# Tuning a minibinder against a transcriptional regulator

The target was a transcriptional regulator, possibly just one domain of it, and the binder was a helical protein of 86 residues.

Target sequence: MTYTTEQIKDIINNYPIYIKRIFELKRSYYENIMGGNTALYGIEATLPKGNGSNSDPVFNEINRILKTDKTITRLENKVKYIQNRWDRVIDERMAIVLSDKLSGYTIYDSAEKLDCSPQRISQIFNEIAELLKD

Starting binder: DIEPILAFWDQQKSELEKAAKKAKGKNAKKLLRYVMWAKVMRKNFADYGEENELDEDIVKEIRKEMKKFEKKLEKMVEEMEEEEEN

Structure prediction before any mutation:
């Protein structure tokens, strides 16, 4: 899986949102499967591995659950992309900027912490994205 | 329920900082990077806990993330010990 520099910047900027969204989706997933709906195991065991109908309430419920699972997987892959490449960030200033971004802080917060201009923080952020690019 | 989770990340941060002060060169830098990772995890879970109740299922998912961190840290420490022995 590869991303452009701009896509990596988007992932980093949205990382806190992805974390919250993943947990919200998992909560919804568990309420439908684990929170008292044992029929889902029976549904998986009895479903034909072929054509379901869009008007079938059981088929529609299974498709909704599968879409939620695919969304969780997509967001988790984005989060993992950053987490698996954390060790590339050896420079202390880059590590601070990345950490602040992933924690939801602004470039102004990083600029104050590092005693440099917000423009310099943006340059460091661009360098981080290039470093995490495959 | 959030307090034990935050305490886990605070403990990881403290232990990593102590180890980084004893370590030298690239190992100290690697340990400091994991300190930053623990801070990120703490902040994101703290923010989530402020806005949401943590039911049992979400706590289980968070504990899975804690275990993933511990496994990565254990692997990193094993690699550092091998380098020191060589």
């Amino acid at each position: 899986m590869t991303y452009t520099t701009e896509q990596i910047k988007d992932i980093i900027n949205n990382y806190p949102i992805y974390i919250k969204r993943i947990f919200e989706l998992k909560r919804s997933y568990y309420e439908n499967i684990m929170g008292g709906n044992t029929a889902l195991y029976g549904i998986e065991a009895t479903l034909p591995k072929g054509n379901g109908s869009n008007s079938d309430p059981v088929f529609n419920e299974i498709n909704r659950i599968l879409k939620t699972d695919k969304t969780i997987t997509r967001l988790e892959n984005k989060v993992k992309y950053i987490q698996n490449r954390w060790d590339r960030v050896i420079d202390e200033r880059m590590a601070i900027v990345l950490s602040d971004k992933l924690s939801g802080y602004t470039i102004y917060d990083s600029a104050e912490k590092l005693d440099c201009s917000p423009q310099r923080i943006s340059q460091i952020f661009n360098e981080i994205a290039e470093l995490l690019k495959d | 329920d959030i307090e034990p989770i935050l305490a886990f990340w605070d403990q990881q941060k403290s232990e990593l900082e102590k180890a980084a002060k004893k370590a030298k060169g690239k190992n100290a830098k690697k340990l400091l990077r994991y300190v930053m990772w623990a801070k990120v995890m703490r902040k994101n879970f703290a923010d989530y806990g402020e806005e949401n109740e943590l039911d049992e299922d979400i706590v289980k998912e968070i504990r899975k993330e804690m275990k993933k961190f511990e496994k990565k840290l254990e692997k990193m420490v094993e690699e550092m010990e091998e380098e020191e022995e060589n």

The site spanned two parts of the target. One was a helical face bearing I19, K20, F23, K26, R27 and Y30. The other ran from W86 through a loop to S99, L102 and Y105. The binder met them mainly with its second and third helices.

Every structure and outcome here was a prediction, with no binding measurements behind it. Each mutant was built on the baseline, the best design up to that point, and compared with it. Changed residues belong to the binder, and their contact partners to the target.

## 1. R33V + K43H

In helix 2, R33 lay against target W86, V89 and I90, hydrogen bonding to W86 and the V89 backbone. K43 rested on S103 and Y105. Predicted affinity fell, so the starting design stayed the baseline. V33 only grazed the old partners, while H43 hydrogen bonded to the S103 backbone but lost Y105. Shorter reach at either position may have been the cost.

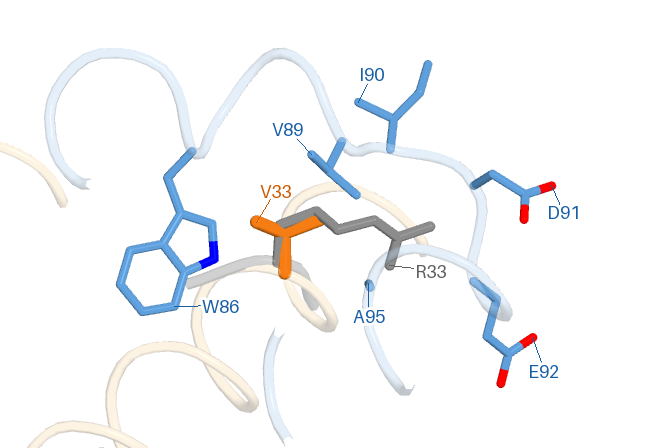
R33V beside target W86, V89 and I90, with the old side chain gray, the new one orange and target residues blue. Dashes in these pictures mark polar contacts in a single prediction; only those that persist from model to model count as bonds in the text.

## 2. R33Y + E51Q

This mutant replaced R33, next to the target's V89–I90 loop, and E51, which formed a salt bridge with K20 from the end of helix 2. The pair was computed to be unfavorable and was dropped. Y33 found A95 and hydrogen bonded to the I90 and D91 backbone, but left W86. Q51 held K20 through a neutral hydrogen bond, possibly a poor substitute for charge pairing.

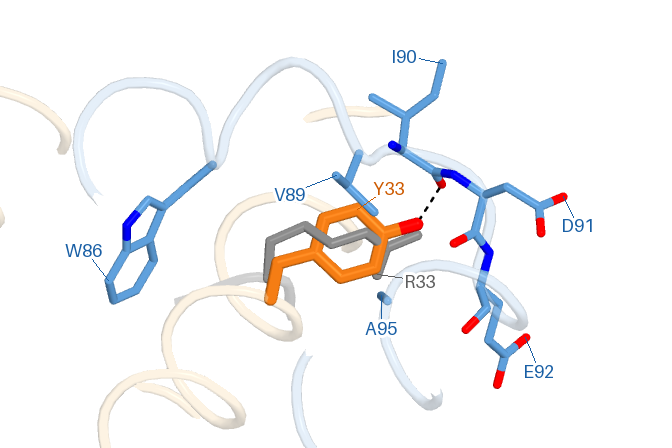
R33Y with target W86, V89, I90, D91 and A95.

## 3. N44P + E61A

N44, in helix 2, touched target I19 and hydrogen bonded to the L102 backbone. E61, in helix 3, lay across F23, K26 and Y30, with a salt bridge to K26 and a hydrogen bond to Y30. The modelled interface deteriorated sharply, and the mutant was discarded. It could not be placed reliably on the target. Proline tends to disrupt helices and alanine cannot make glutamate's polar bonds, so either could have been responsible.

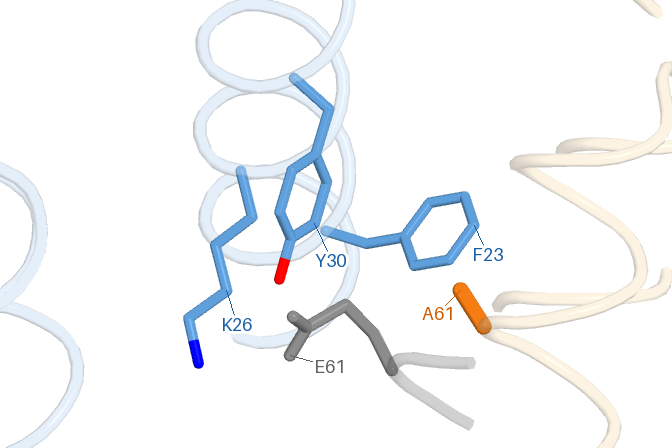
E61A with target F23, K26 and Y30.

## 4. D55E + K64L

D55, in the loop between helices 2 and 3, formed a salt bridge with target R27, while K64 in helix 3 just brushed Y30. Predicted affinity was essentially unchanged, and the baseline stood. E55 leaned on R27 without the bridge and came near the like-charged E31, and L64 made no lasting contact. A new hydrogen bond from binder N52 to R27 may have offset the losses.

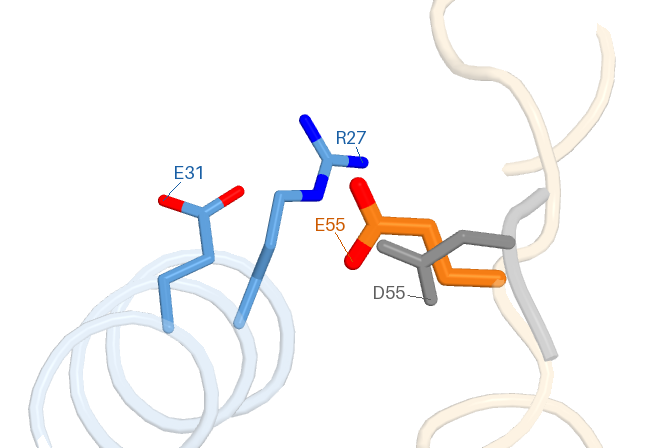
D55E with target R27 and E31.

## 5. Y48F + K72R

Y48, in helix 2, lay against target K20 and F23 and hydrogen bonded to R27. K72, in helix 3, only skimmed Q83 and N84. The modelled interface improved, and this mutant became the baseline.

F48 gave up the hydrogen bond but kept K20 and F23 and added E24, suggesting that the ring mattered more than its hydroxyl. R72 hydrogen bonded to N84 and the Q83 backbone, as suits arginine's broad, donor-rich tip. Either change could have supplied the gain.

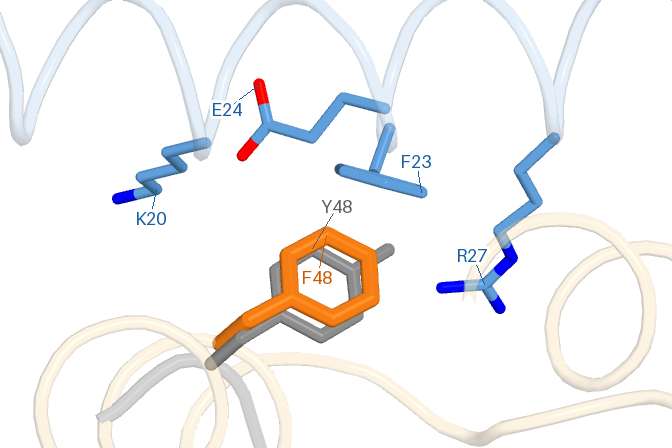
Y48F with target K20, F23, E24 and R27.

## 6. V40A + R72M

V40 sat in helix 2 against target S99 and L102, and R72 made its hydrogen bonds to Q83 and N84. This mutant was expected to be a weaker binder and was set aside. A40 kept only L102, and M72 had no persistent partner. Less nonpolar bulk and the loss of hydrogen bond donors were both plausible causes, even though binder M36 gained contact with S99.

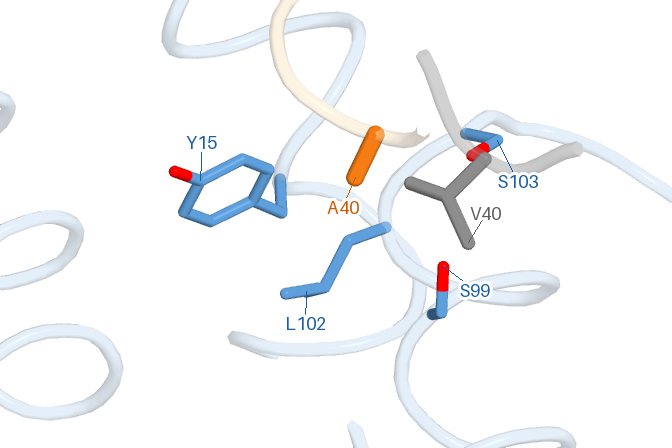
V40A with target S99 and L102.

## 7. R33L + I58D

In this baseline, R33 made a backbone hydrogen bond with target W86, and I58 in helix 3 rested against K26 and R27. Together the changes were predicted to be very harmful, and neither was kept. L33 preserved the hydrogen bond and leaned on W86, while D58 touched F23 and formed a salt bridge with R27. Those contacts did not explain the drop, though aspartate favors helices poorly and is costly to bury beside an aromatic ring.

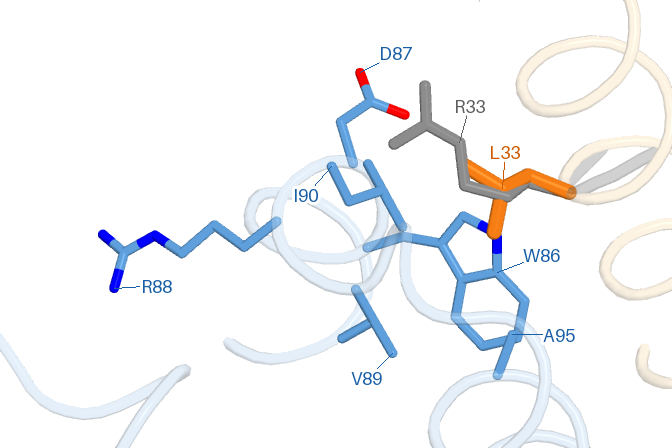
R33L with target W86, V89 and I90.

## 8. E51L + I58R

E51 paired with target K20 while sitting near the negative E24, and I58 lay along K26 and R27. Predicted affinity fell steeply, leaving the baseline in place. No dependable binding arrangement emerged. Leucine removed a salt bridge and arginine brought positive charge toward an already positive patch, so both may have worked against the target's basic face.

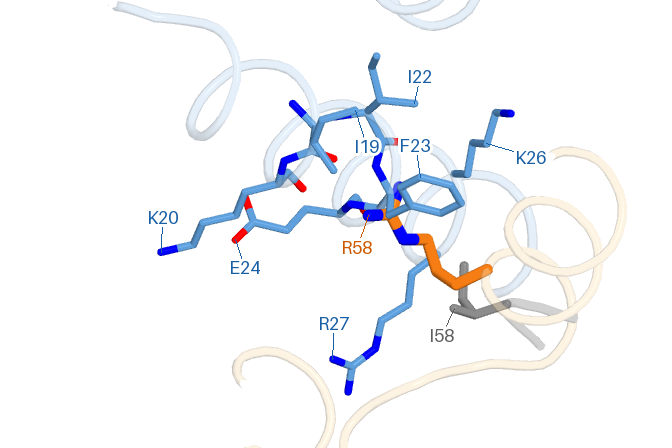
I58R laid onto the earlier design's pose, with target F23, K26 and R27.

## 9. W37R + M76V

W37, in helix 2, lay against target Q83 and W86, whereas M76 in helix 3 had no regular contact with the target. The combination was computed to be favorable and became the baseline, joining Y48F + K72R.

R37 stayed against W86 and added a salt bridge to D87. Arginine can lie along an aromatic ring while presenting its charge to a neighboring acid, which probably suited this spot. Binder V40 also gained W86, although R33 lost its hydrogen bond there. V76 remained off the interface, but an indirect contribution could not be excluded.

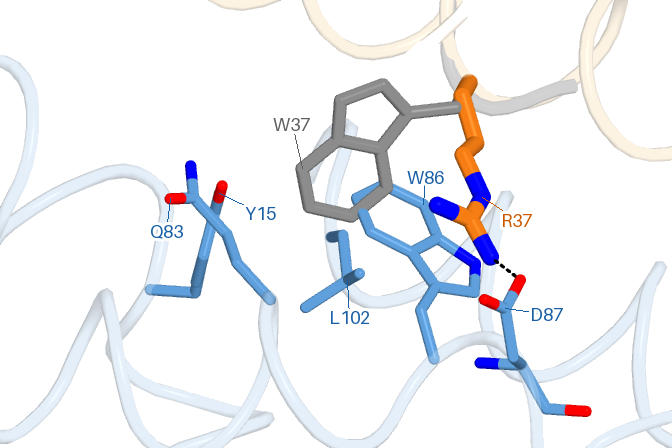
W37R with target Q83, W86 and D87.

## 10. R33Y + K64W

R33 now rested on target I90 and A95, and K64 still only brushed Y30. The modelled interface deteriorated markedly, so the baseline was retained. Y33 kept both partners and hydrogen bonded to the I90 and E92 backbone, while W64 found no stable contact. Elsewhere, binder Y34 lost its hydrogen bond to D87 and binder M36 lost I96, hinting that the new bonds came at the neighbors' expense.

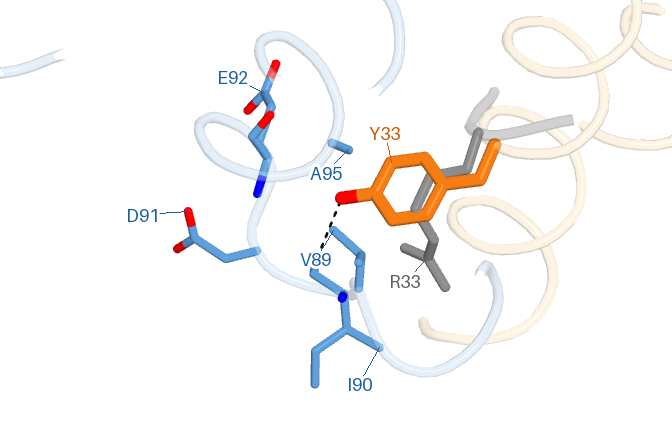
R33Y with target I90, E92 and A95.

## 11. K43M + E61L

K43 lay against target S103 and Y105, and E61 spanned F23, K26 and Y30. The mutant was expected to be a much weaker binder and went no further. Its position on the target was uncertain. As with E61A, the polar bonds to K26 and Y30 were no longer possible, which pointed toward E61, although both mutants carried a second change.

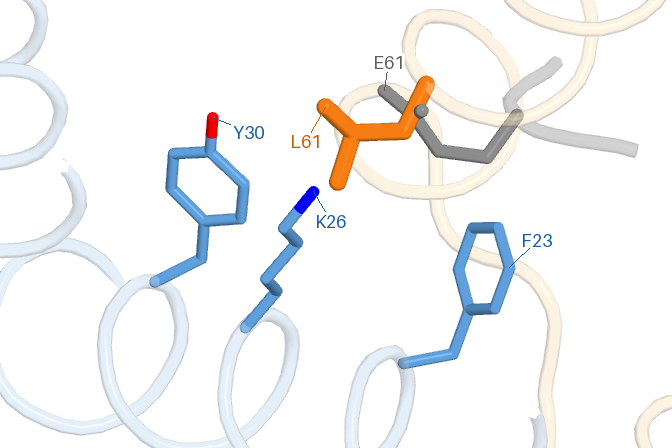
E61L with target F23, K26 and Y30.

## 12. R33V + M41Q

R33 contacted target I90 and A95, while M41, also in helix 2, had no consistent partner. The changes were predicted to be harmless but brought no clear gain, so they were not adopted. V33 and Q41 made only glancing contacts. Binder R72 traded a salt bridge with D87 for a hydrogen bond to N84, and binder Y34 settled against D87. Arginine at 33 was apparently dispensable in this setting.

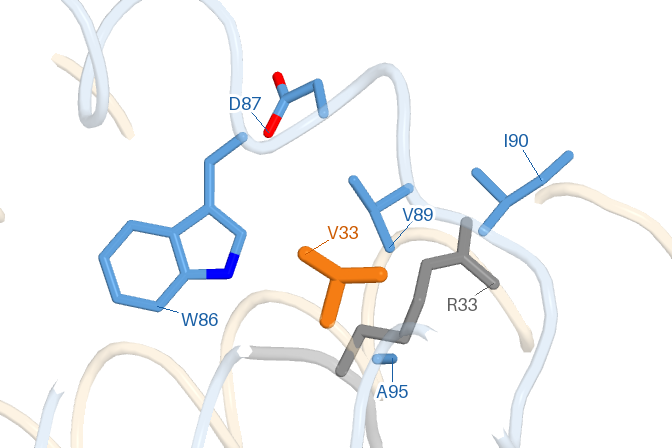
R33V with target W86, D87, V89, I90 and A95.

## 13. R33K + K39R

These changes swapped positive side chains in helix 2, where R33 lay on target I90 and A95 and K39 grazed S103. They were computed to be strongly unfavorable and were rejected. R39 still only grazed S103, but K33 shifted to hydrogen bond with the D87 and V89 backbone. As in mutant 10, binder Y34 lost its bond to D87 and M36 lost I96. Disturbing those neighbors may have outweighed conserving the charge.

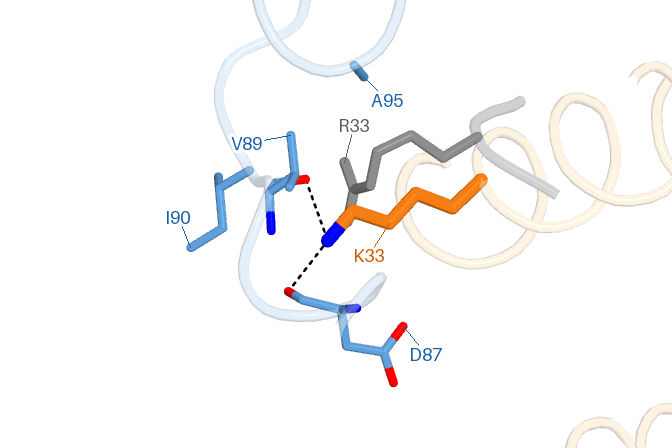
R33K with target D87, V89, I90 and A95.

## 14. R37W + R42L

R37 lay on target W86 and formed a salt bridge with D87, while R42, further along helix 2, made no sustained contact. Predicted affinity fell a long way, and the baseline held. W37 returned to Q83 and W86 without the bridge, and binder V40 lost W86. This mirrored mutant 9 and strengthened the case for arginine at 37, though L42, still off the interface, might have contributed.

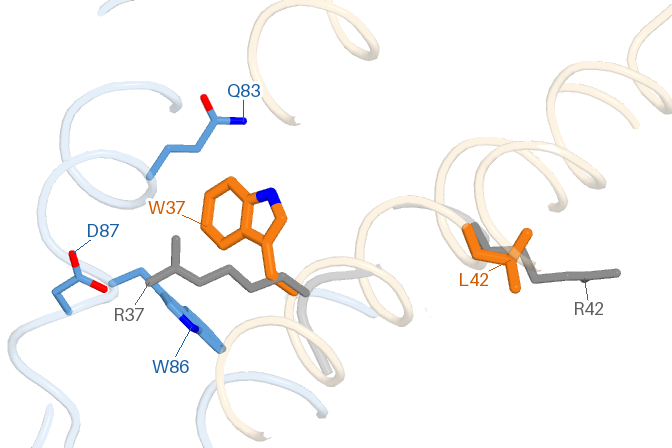
R37W + R42L with target Q83, W86 and D87.

## 15. E51Q + E65F

E51 formed its salt bridge with target K20, and E65 in helix 3 lightly touched F23. The pair was predicted to be severely harmful and was not carried forward. No trustworthy complex was obtained. E51Q had kept its contact with K20 in mutant 2, so the bulky F65, or the removal of both negative charges, may have deepened the loss.

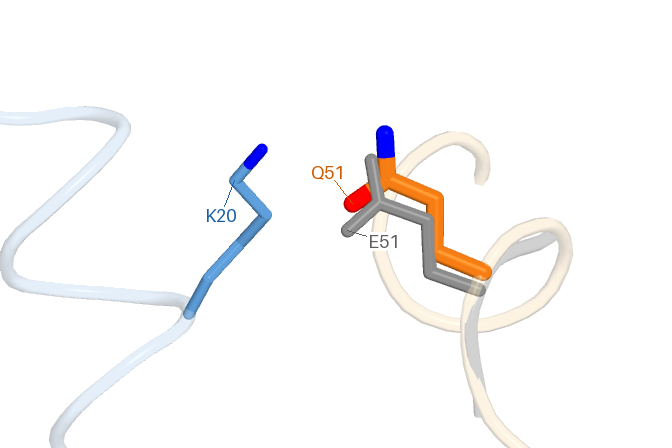
E51Q laid onto the earlier design's pose, with target K20.

## 16. Y34D + E51L

Y34, in helix 2, hydrogen bonded to target D87, and E51 paired with K20. The modelled interface deteriorated badly, and the baseline stayed. D34 made no lasting contact and L51 hardly reached K20. Binder R33 also lost I90 and A95, and N52 lost R27. The changes probably loosened both ends of the interface, and an acid at 34 may have been repelled by D87.

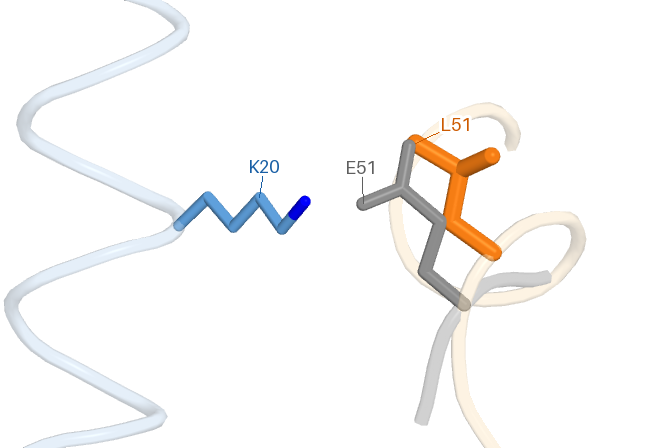
E51L with target K20.

## What the predictions favor

The best design was mutant 9, carrying W37R + Y48F + K72R + M76V. It had a confidently modelled interface and was expected to be a much stronger binder than the start.

Final binder: DIEPILAFWDQQKSELEKAAKKAKGKNAKKLLRYVMRAKVMRKNFADFGEENELDEDIVKEIRKEMKKFEKRLEKVVEEMEEEEEN

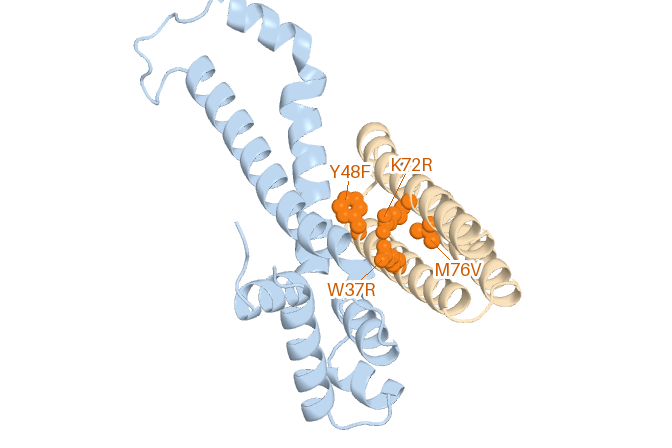
The final complex, with the target pale blue, the binder pale orange and side chains that differ from the start as orange spheres.

The predictions favored matching the target's charges. Its K20 and K26 were met by glutamates at binder positions 51 and 61, and every mutant replacing either fared worse. Its D87 was met by binder R37 and R72, plus a hydrogen bond from Y34.

Nonpolar side chains filled the space between. Binder F45, F48 and I62 surrounded target F23, with I58 alongside K26 and R27, while binder M36 and V40 covered the patch formed by W86, I96, S99 and L102. Binder K43 reached Y105, and N44 hydrogen bonded to the L102 backbone.

Because changes came in pairs, these preferences remained inferences. They argued against neutralizing 51 or 61, putting a charge at 58, shrinking 40 or introducing proline into helix 2. At 33, valine was tolerated in one setting, but no replacement was part of a predicted gain, even when it made new hydrogen bonds.